# Changing a nanobody against a Sulfuricurvum acyl carrier protein

The target is a protein from Sulfuricurvum annotated as an acyl carrier protein, and the sequence used may be one domain of it.

Target sequence: MLLSEFKVLLKSVNLKKKEFAEMVKMSYGTVNSWGVEGRAEVPDWVEQFIANYIKAQKLDQIEKIIQDKRI

Starting nanobody (VHH): QVQLVESGGGLVQTGDSLRLSCAASGRGWIPEVLGWFRQAPGKERELVAAIYLEQGSIYYADFAKGRFTISRDNAKNMLYLRMSSLKPEDTAVYYCAALALRISGGEYILRFYWGQGTQVTVSS

Co-folded model of the target and the binder:
Amino acid sequence: MLLSEFKVLLKSVNLKKKEFAEMVKMSYGTVNSWGVEGRAEVPDWVEQFIANYIKAQKLDQIEKIIQDKRI
Amino acid sequence: QVQLVESGGGLVQTGDSLRLSCAASGRGWIPEVLGWFRQAPGKERELVAAIYLEQGSIYYADFAKGRFTISRDNAKNMLYLRMSSLKPEDTAVYYCAALALRISGGEYILRFYWGQGTQVTVSS
């Protein structure tokens, strides 16, 4: 994953790198280094983590709709 | 099978305007982001502009602010990039991109989908 793609991915869920680092319990310095030349690439698990995060967000929206109709 | 097809690229002069179009097709996908990237020779692909669909917000790279406008037509599944005040530095292959959930066999897969690109060349 290119650094530019990682930035789009994080923004799609309204996260900055620092907030993402806190969420996954990694140092900001580590996350901020991903995709920089001579440094580690963005790990493959990041896409799947964000995919699961999006699924959870949509599920919460569905549950709120069901609860509101009860009332 | 998600397909993105760009059009509208070409050779123009400094100061000209150009509108790029992207036709999206395919079923079984839910877009999260629609956008434009570009890649100049010898450089990495870089983000130009994006529409963040859940948030309803639009992002522009610093070089694009005030010169480029991203828009979409949901009814036609079209994404556009209007580029004005073009400079030689804007010379690149421009890619339509989507970050989308694809639903296959009950699984949700989040991926970037890319067009083949359209060449924009801005002469002095």

The site is mostly helical. It comprises target S4, E5, V8, L9, K11, S12 and V13 near the N-terminus, E47, Q48, I50, A51, I54, K55 and K58 further along, and the loop residues L2 and N14. Numbering is sequential along each chain and follows no antibody scheme.

All structures and binding outcomes here come from computation, with nothing measured. Each design changes the nanobody and is compared with the parent, the best design up to that point. The first parent is the starting nanobody, which cannot be placed reliably on the target.

1. V33L lengthens a hydrophobic side chain in CDR1, and F112K replaces a CDR3 ring with a positive charge. Neither old residue has a known partner. The design is predicted to bind worse than the parent and is dropped. Its position on the target is also uncertain, so contacts offer no explanation.

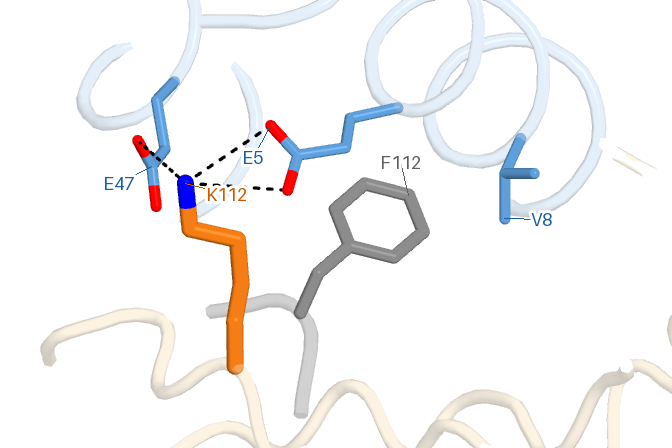
F112K near target E5, V8 and E47, with the old side chain gray, the new one orange and target residues blue. Only one of the repeated predictions is pictured each time, with dashes for its possible hydrogen bonds; the discussion ignores those that don't recur across predictions.

2. Y52W in CDR2 and Y108W in CDR3 enlarge two tyrosines whose contacts are unknown. This design scores below the parent. Tryptophan offers more surface to bury but needs room for it, and no dependable pose emerges to show whether that room exists.

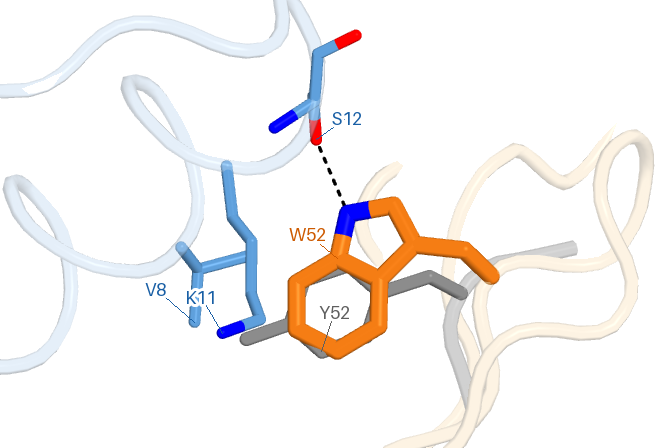
Y52W beside target V8, K11 and S12.

3. Y52F removes a hydroxyl from CDR2, while L101T, Y108G and L110E replace large CDR3 side chains with a polar group, a bare backbone and an acid. Predicted binding is worse, and the placement stays unresolved. Stripping so much hydrophobic surface from CDR3 may be costly, though no single change can be blamed.

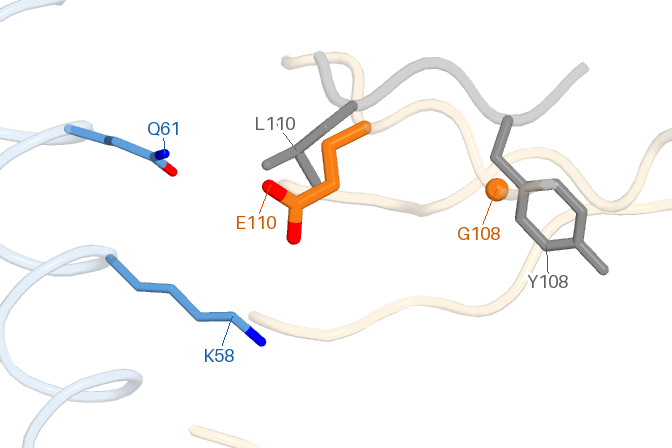
L110E and Y108G with target K58 and Q61, the old binder overlaid on the new pose.

4. Y52D and E54L together move a negative charge along CDR2, removing a ring and adding a leucine. The old residues still have no assignable contacts. The pair scores below the parent, and the modelled complex is too uncertain to say why.

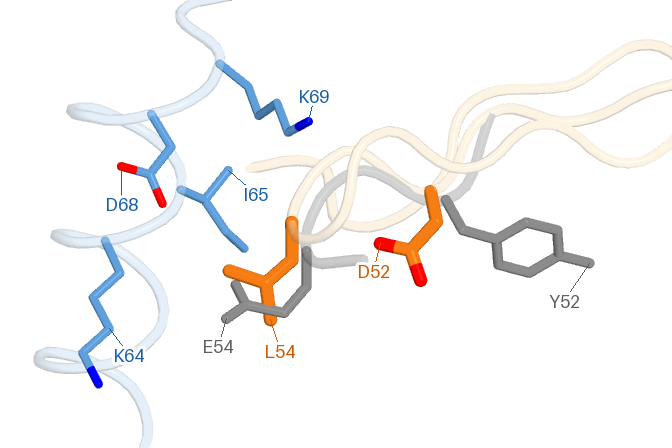
Y52D and E54L with target K64, I65, D68 and K69, the old binder overlaid on the new pose.

5. E54Q neutralizes the CDR2 acid. In CDR3, L99K adds a charge, Y108P constrains the backbone and F112Y adds a hydroxyl. The result is predicted to bind worse. With neither parent nor design firmly placed, these effects cannot be separated.

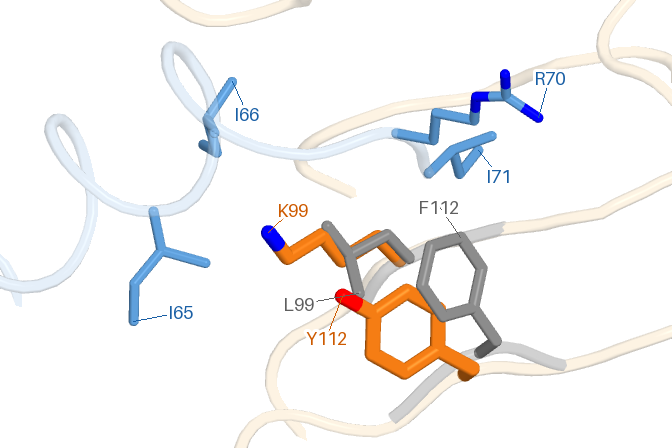
L99K and F112Y with target I65, I66, R70 and I71, the old binder overlaid on the new pose.

6. Y52E and L110D put acids in place of a CDR2 ring and a CDR3 leucine. The design falls below the parent in predicted binding and finds no convincing pose. Although the site has several lysines, negative charge at these positions does not appear to exploit them.

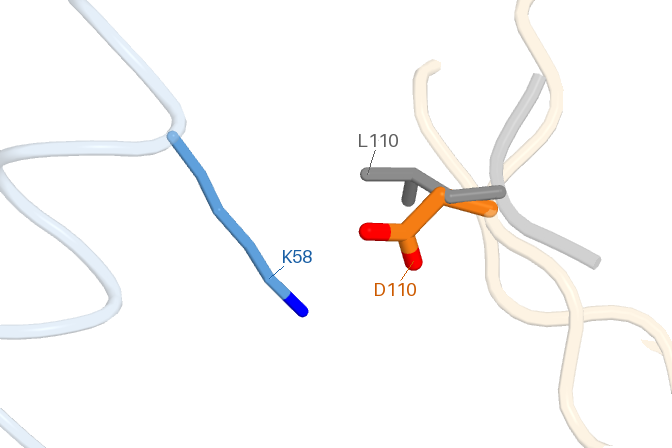
L110D with target K58, the old binder overlaid on the new pose.

7. V33S makes CDR1 more polar, E54Q removes the CDR2 charge, and L99V and L110F shrink one CDR3 leucine and enlarge another. The combination scores below the starting nanobody. Its docking is doubtful too, leaving the cause open.

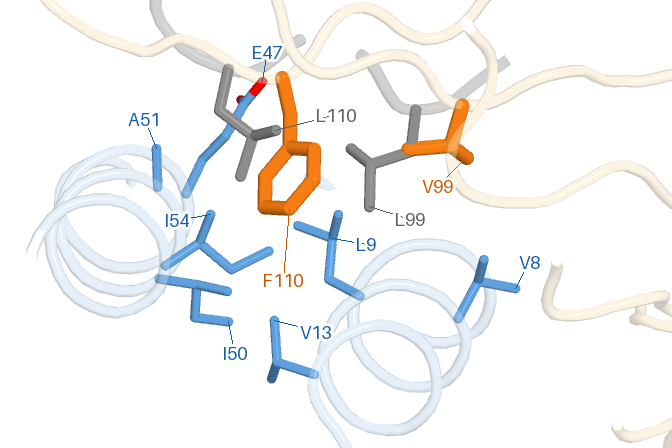
L110F and L99V among target V8, L9, V13, E47, I50, A51 and I54.

8. E32R reverses a charge in CDR1, and Y52F removes the CDR2 hydroxyl. Neither old residue has established contacts. This design is predicted to bind far better and becomes the parent. It takes up a defined pose in which R32 hydrogen-bonds to the backbone of target S12 and lies against target I54, while F52 rests on target V8, K11 and S12. Arginine plausibly suits this spot because its long stem can cover a hydrophobic residue while its tip donates a hydrogen bond. This comparison alone cannot divide the credit between the changes.

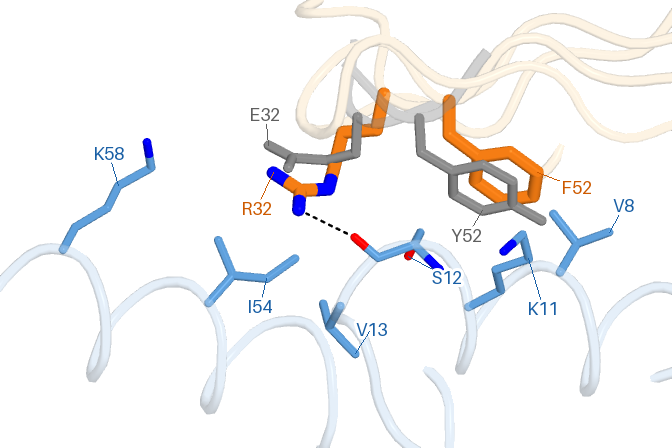
Y52F and E32R among target V8, K11, S12, V13, I54 and K58.

9. F52Y restores the hydroxyl to the ring lying on target V8, K11 and S12. I109T alters a CDR3 residue with no lasting target contact. The design scores level with the parent, which is kept. Y52 covers the same residues, and T109 only grazes target A51. The hydroxyl seems to matter little, which points to E32R as the likelier source of the previous gain.

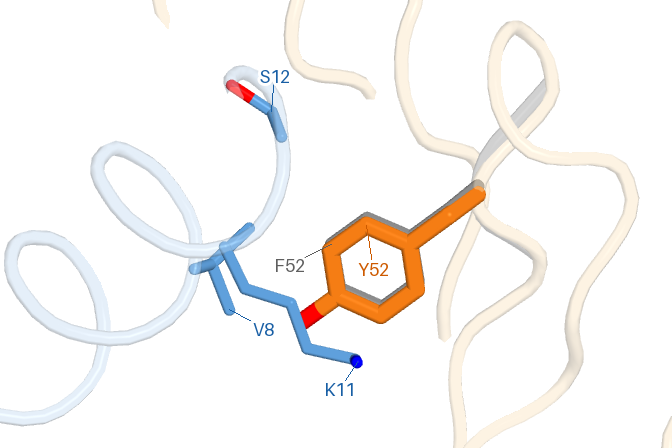
F52Y beside target V8, K11 and S12.

10. F52W enlarges that same ring, and L99Y enlarges a CDR3 leucine that touches target L9. Y108W replaces a tyrosine that lies along target A51, I54, K55 and K58 and whose backbone hydrogen-bonds to target Q48. R111H alters a residue just brushing target E47. Predicted binding is far worse, and the defined pose is lost. Enlarging several interface residues at once may overcrowd the fit.

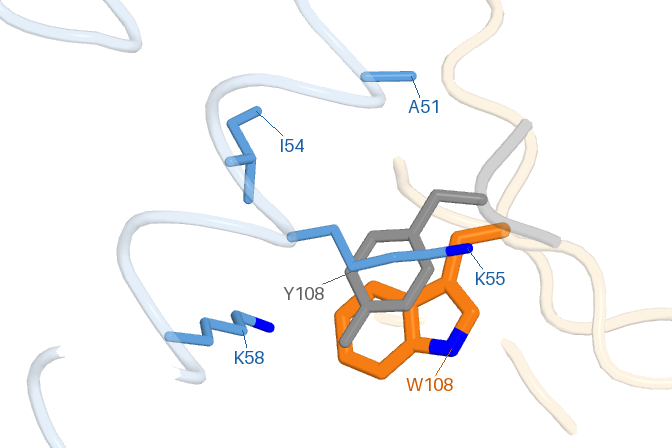
Y108W beside target A51, I54, K55 and K58.

11. F52H puts a smaller, more polar ring over target V8, K11 and S12, and I109D adds an acid at a position without steady contact. The design scores far below the parent. H52 keeps only target K11, and D109 finds no partner. Elsewhere, framework F37 shifts from target S4 to E5, L110 leaves target I54, and framework W114 loses its hydrogen bond to target E5. Histidine probably covers the patch less well than phenylalanine, although the new acid may contribute.

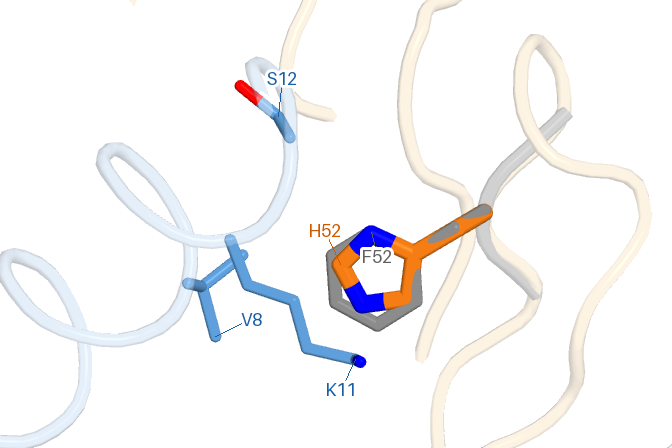
F52H beside target V8, K11 and S12.

12. R32N shortens the residue that bonds to target S12 and covers target I54. It comes with P31L in CDR1, L53F in CDR2 and G105F in CDR3, all at positions lacking persistent contacts. This set is predicted to bind far worse. N32 loses the hydrogen bond and scarcely reaches target I54. The other new residues find no partners, though F37 picks up target V8. Asparagine is probably too short for arginine's job, but altered loop shapes could also matter.

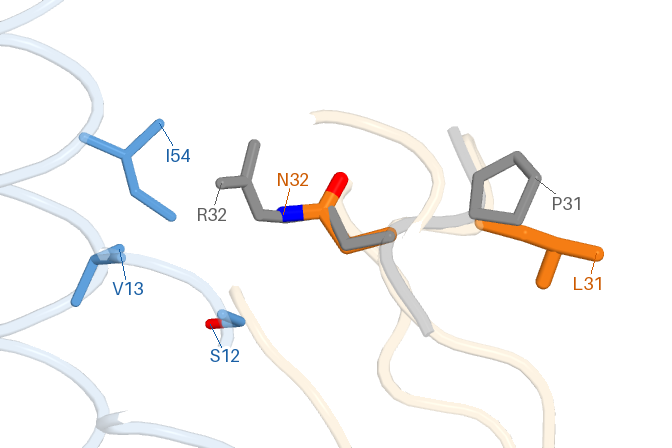
R32N and P31L near target S12, V13 and I54.

13. P31L and L53F return, now with R32P and E54G. Of the old residues, only R32 holds the target steadily, through S12 and I54. The design lands far below the parent in predicted binding and can no longer be placed reliably. Proline has neither arginine's reach nor its hydrogen-bond donors, a likely cost, and the new proline and glycine may also disturb their loops.

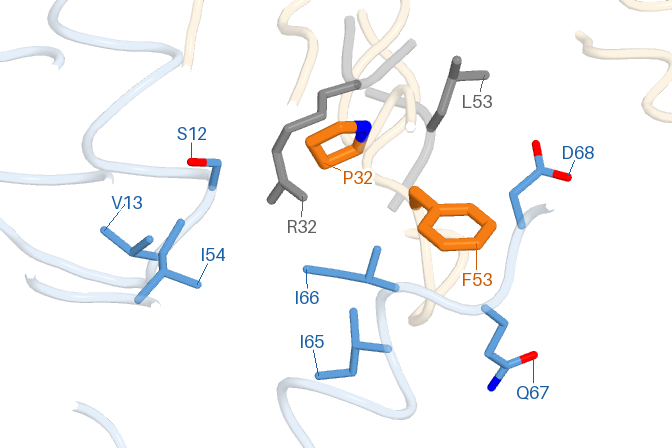
R32P and L53F with target S12, V13, I54, I65, I66, Q67 and D68.

14. I30T and P31I in CDR1, L53F in CDR2 and I109T in CDR3 all replace residues with no steady hold on the target. The design scores above the parent, and all four changes are carried forward. None of the new side chains makes a lasting contact either. F37 gains target V8, while L110 loses target L9. The contacts do not explain the improvement, which may reflect how the loops present their other residues.

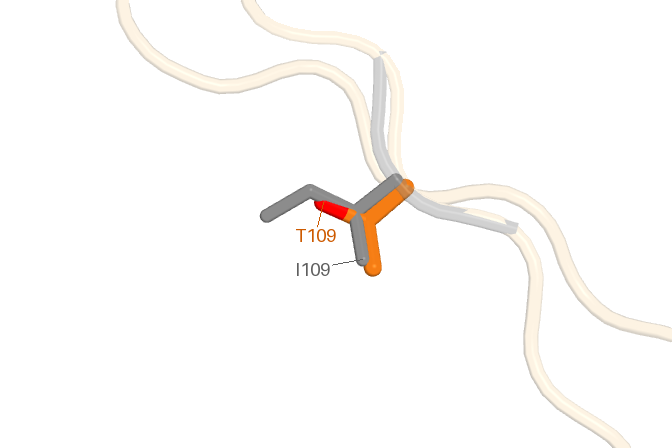
I109T, with no target residue close enough to be drawn.

15. L99Y replaces the leucine on target L9 with a bulky ring, and R111E reverses a charge at the edge of target E47. The design is predicted to bind far worse than the new parent and has no trustworthy pose. Tyrosine may be too large here, consistent with design 10, and E111 may repel the target's glutamate. Either could account for the loss.

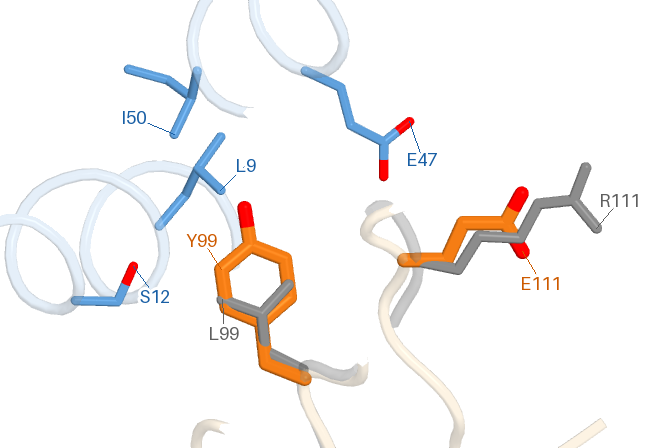
L99Y and R111E with target L9, S12, E47 and I50, the variant overlaid on the earlier pose.

16. F52Y again adds a hydroxyl to the ring over target V8, K11 and S12, while I103V trims a CDR3 residue that lightly touches target K58. Predicted binding is essentially unchanged, so the parent stays. Y52 keeps the ring's contacts, V103 loses its light touch, and F37 leaves target V8. Those lost contacts appear dispensable, and position 52 again accepts either ring.

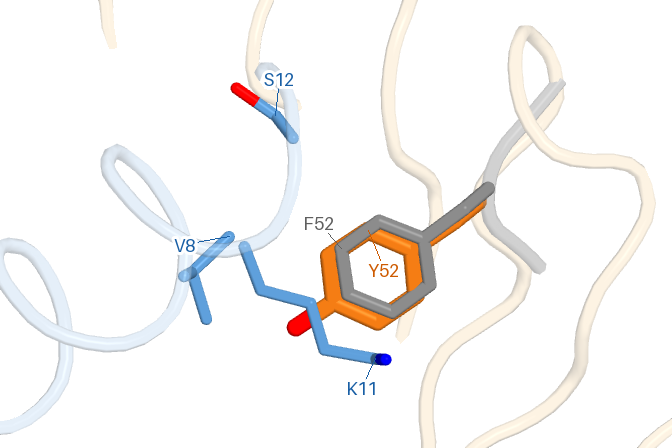
F52Y against target V8, K11 and S12.

17. R32N shortens the arginine on target S12 and I54. In CDR3, L101V trims a residue skimming target I54 and K58, G106T replaces a glycine whose backbone bonds to target K55, and L110I reshapes the leucine on target I50, A51 and I54. The design scores below the parent. N32 again loses the hydrogen bond, and both it and V101 merely graze target I54. T106 keeps the backbone bond, while I110 touches target L9 and A51. Binder E54 gains a salt bridge to target K58, which apparently cannot offset the lost bond and thinner cover over target I50 and I54.

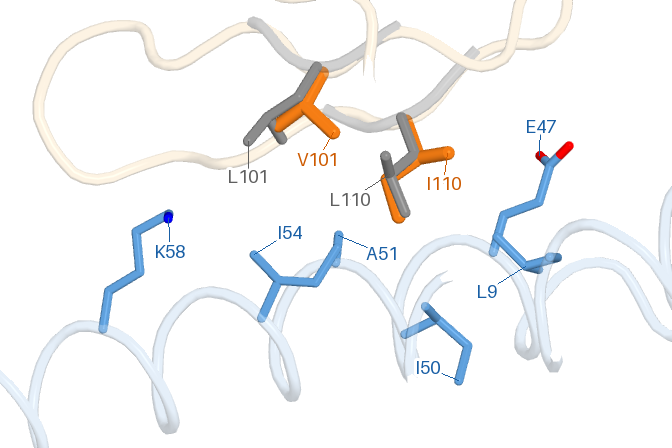
L110I and L101V among target L9, E47, I50, A51, I54 and K58.

18. L99V shortens the side chain on target L9, and L110K puts a charge where leucine meets target I50, A51 and I54. Binding is predicted to be far worse, and the pose becomes unreliable. Burying lysine among nonpolar residues is a likely penalty, and valine may fall short of target L9.

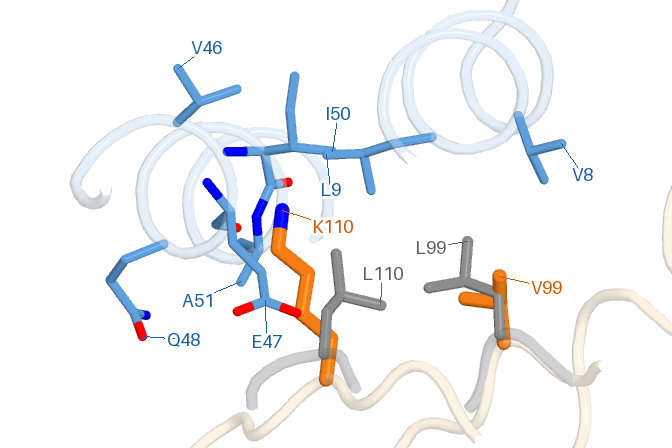
L110K and L99V with target V8, L9, V46, E47, Q48, I50 and A51, the variant overlaid on the earlier pose.

19. F52E and L101E put acids in place of the ring on target V8, K11 and S12 and the leucine near target I54 and K58. Y108Q removes the ring spanning target A51 to K58, and L110P replaces the leucine on target I50, A51 and I54. This design scores far below the parent, with no credible placement. It probably gives up too much hydrophobic surface, and proline may also distort CDR3.

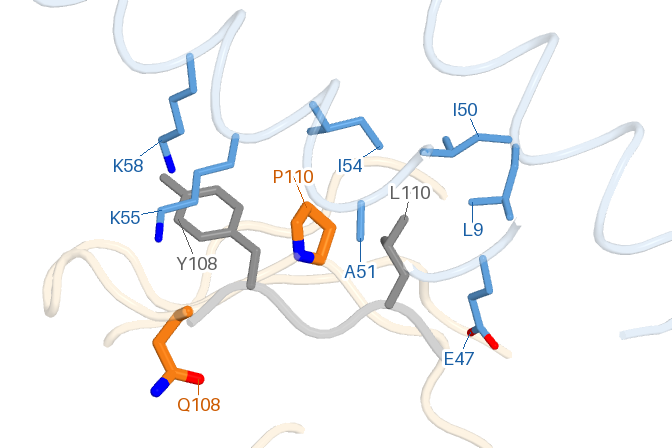
Y108Q and L110P among target L9, E47, I50, A51, I54, K55 and K58.

Design 14 is the best overall, carrying I30T, P31I, E32R, Y52F, L53F and I109T. It is predicted to bind far better than the starting nanobody, with moderate confidence in the modelled interface.

Final sequence: QVQLVESGGGLVQTGDSLRLSCAASGRGWTIRVLGWFRQAPGKERELVAAIFFEQGSIYYADFAKGRFTISRDNAKNMLYLRMSSLKPEDTAVYYCAALALRISGGEYTLRFYWGQGTQVTVSS

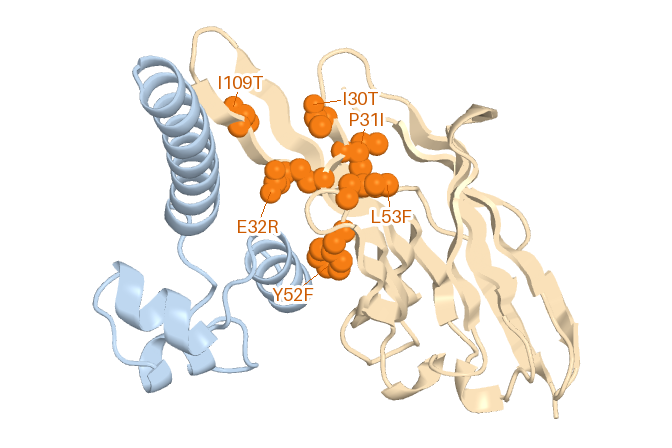
The final complex, with the target pale blue, the binder pale orange and side chains that differ from the start as orange spheres.

Against this target, the predictions favor hydrophobic cover over the helical site, edged with hydrogen bonds. At binder position 32 they favor arginine, long enough to cover target I54 and bond to the S12 backbone. Position 52 takes phenylalanine or tyrosine over target V8, K11 and S12. In CDR3, they favor leucine at 99 for target L9, leucine at 110 for target I50, A51 and I54, and tyrosine at 108 along target A51, I54, K55 and K58.

Other modelled contacts complete the interface, though their individual worth is untested. Binder V33, F37, L47 and F112 gather around target V8, and W114 bonds to target E5. Binder Q55 hydrogen-bonds to target K11, S12 and N14, with Y59 resting on K11. The backbones of binder G106 and Y108 bond to target K55 and Q48, respectively.

The predictions disfavor asparagine or proline at 32, histidine, tryptophan or acids at 52, resizing L99, replacing Y108, and charge or proline at 110. Each of these was tried only alongside other changes, so they are warnings drawn from combinations. Overall, the favored binder keeps its hydrophobic contacts intact and retains the reach of R32.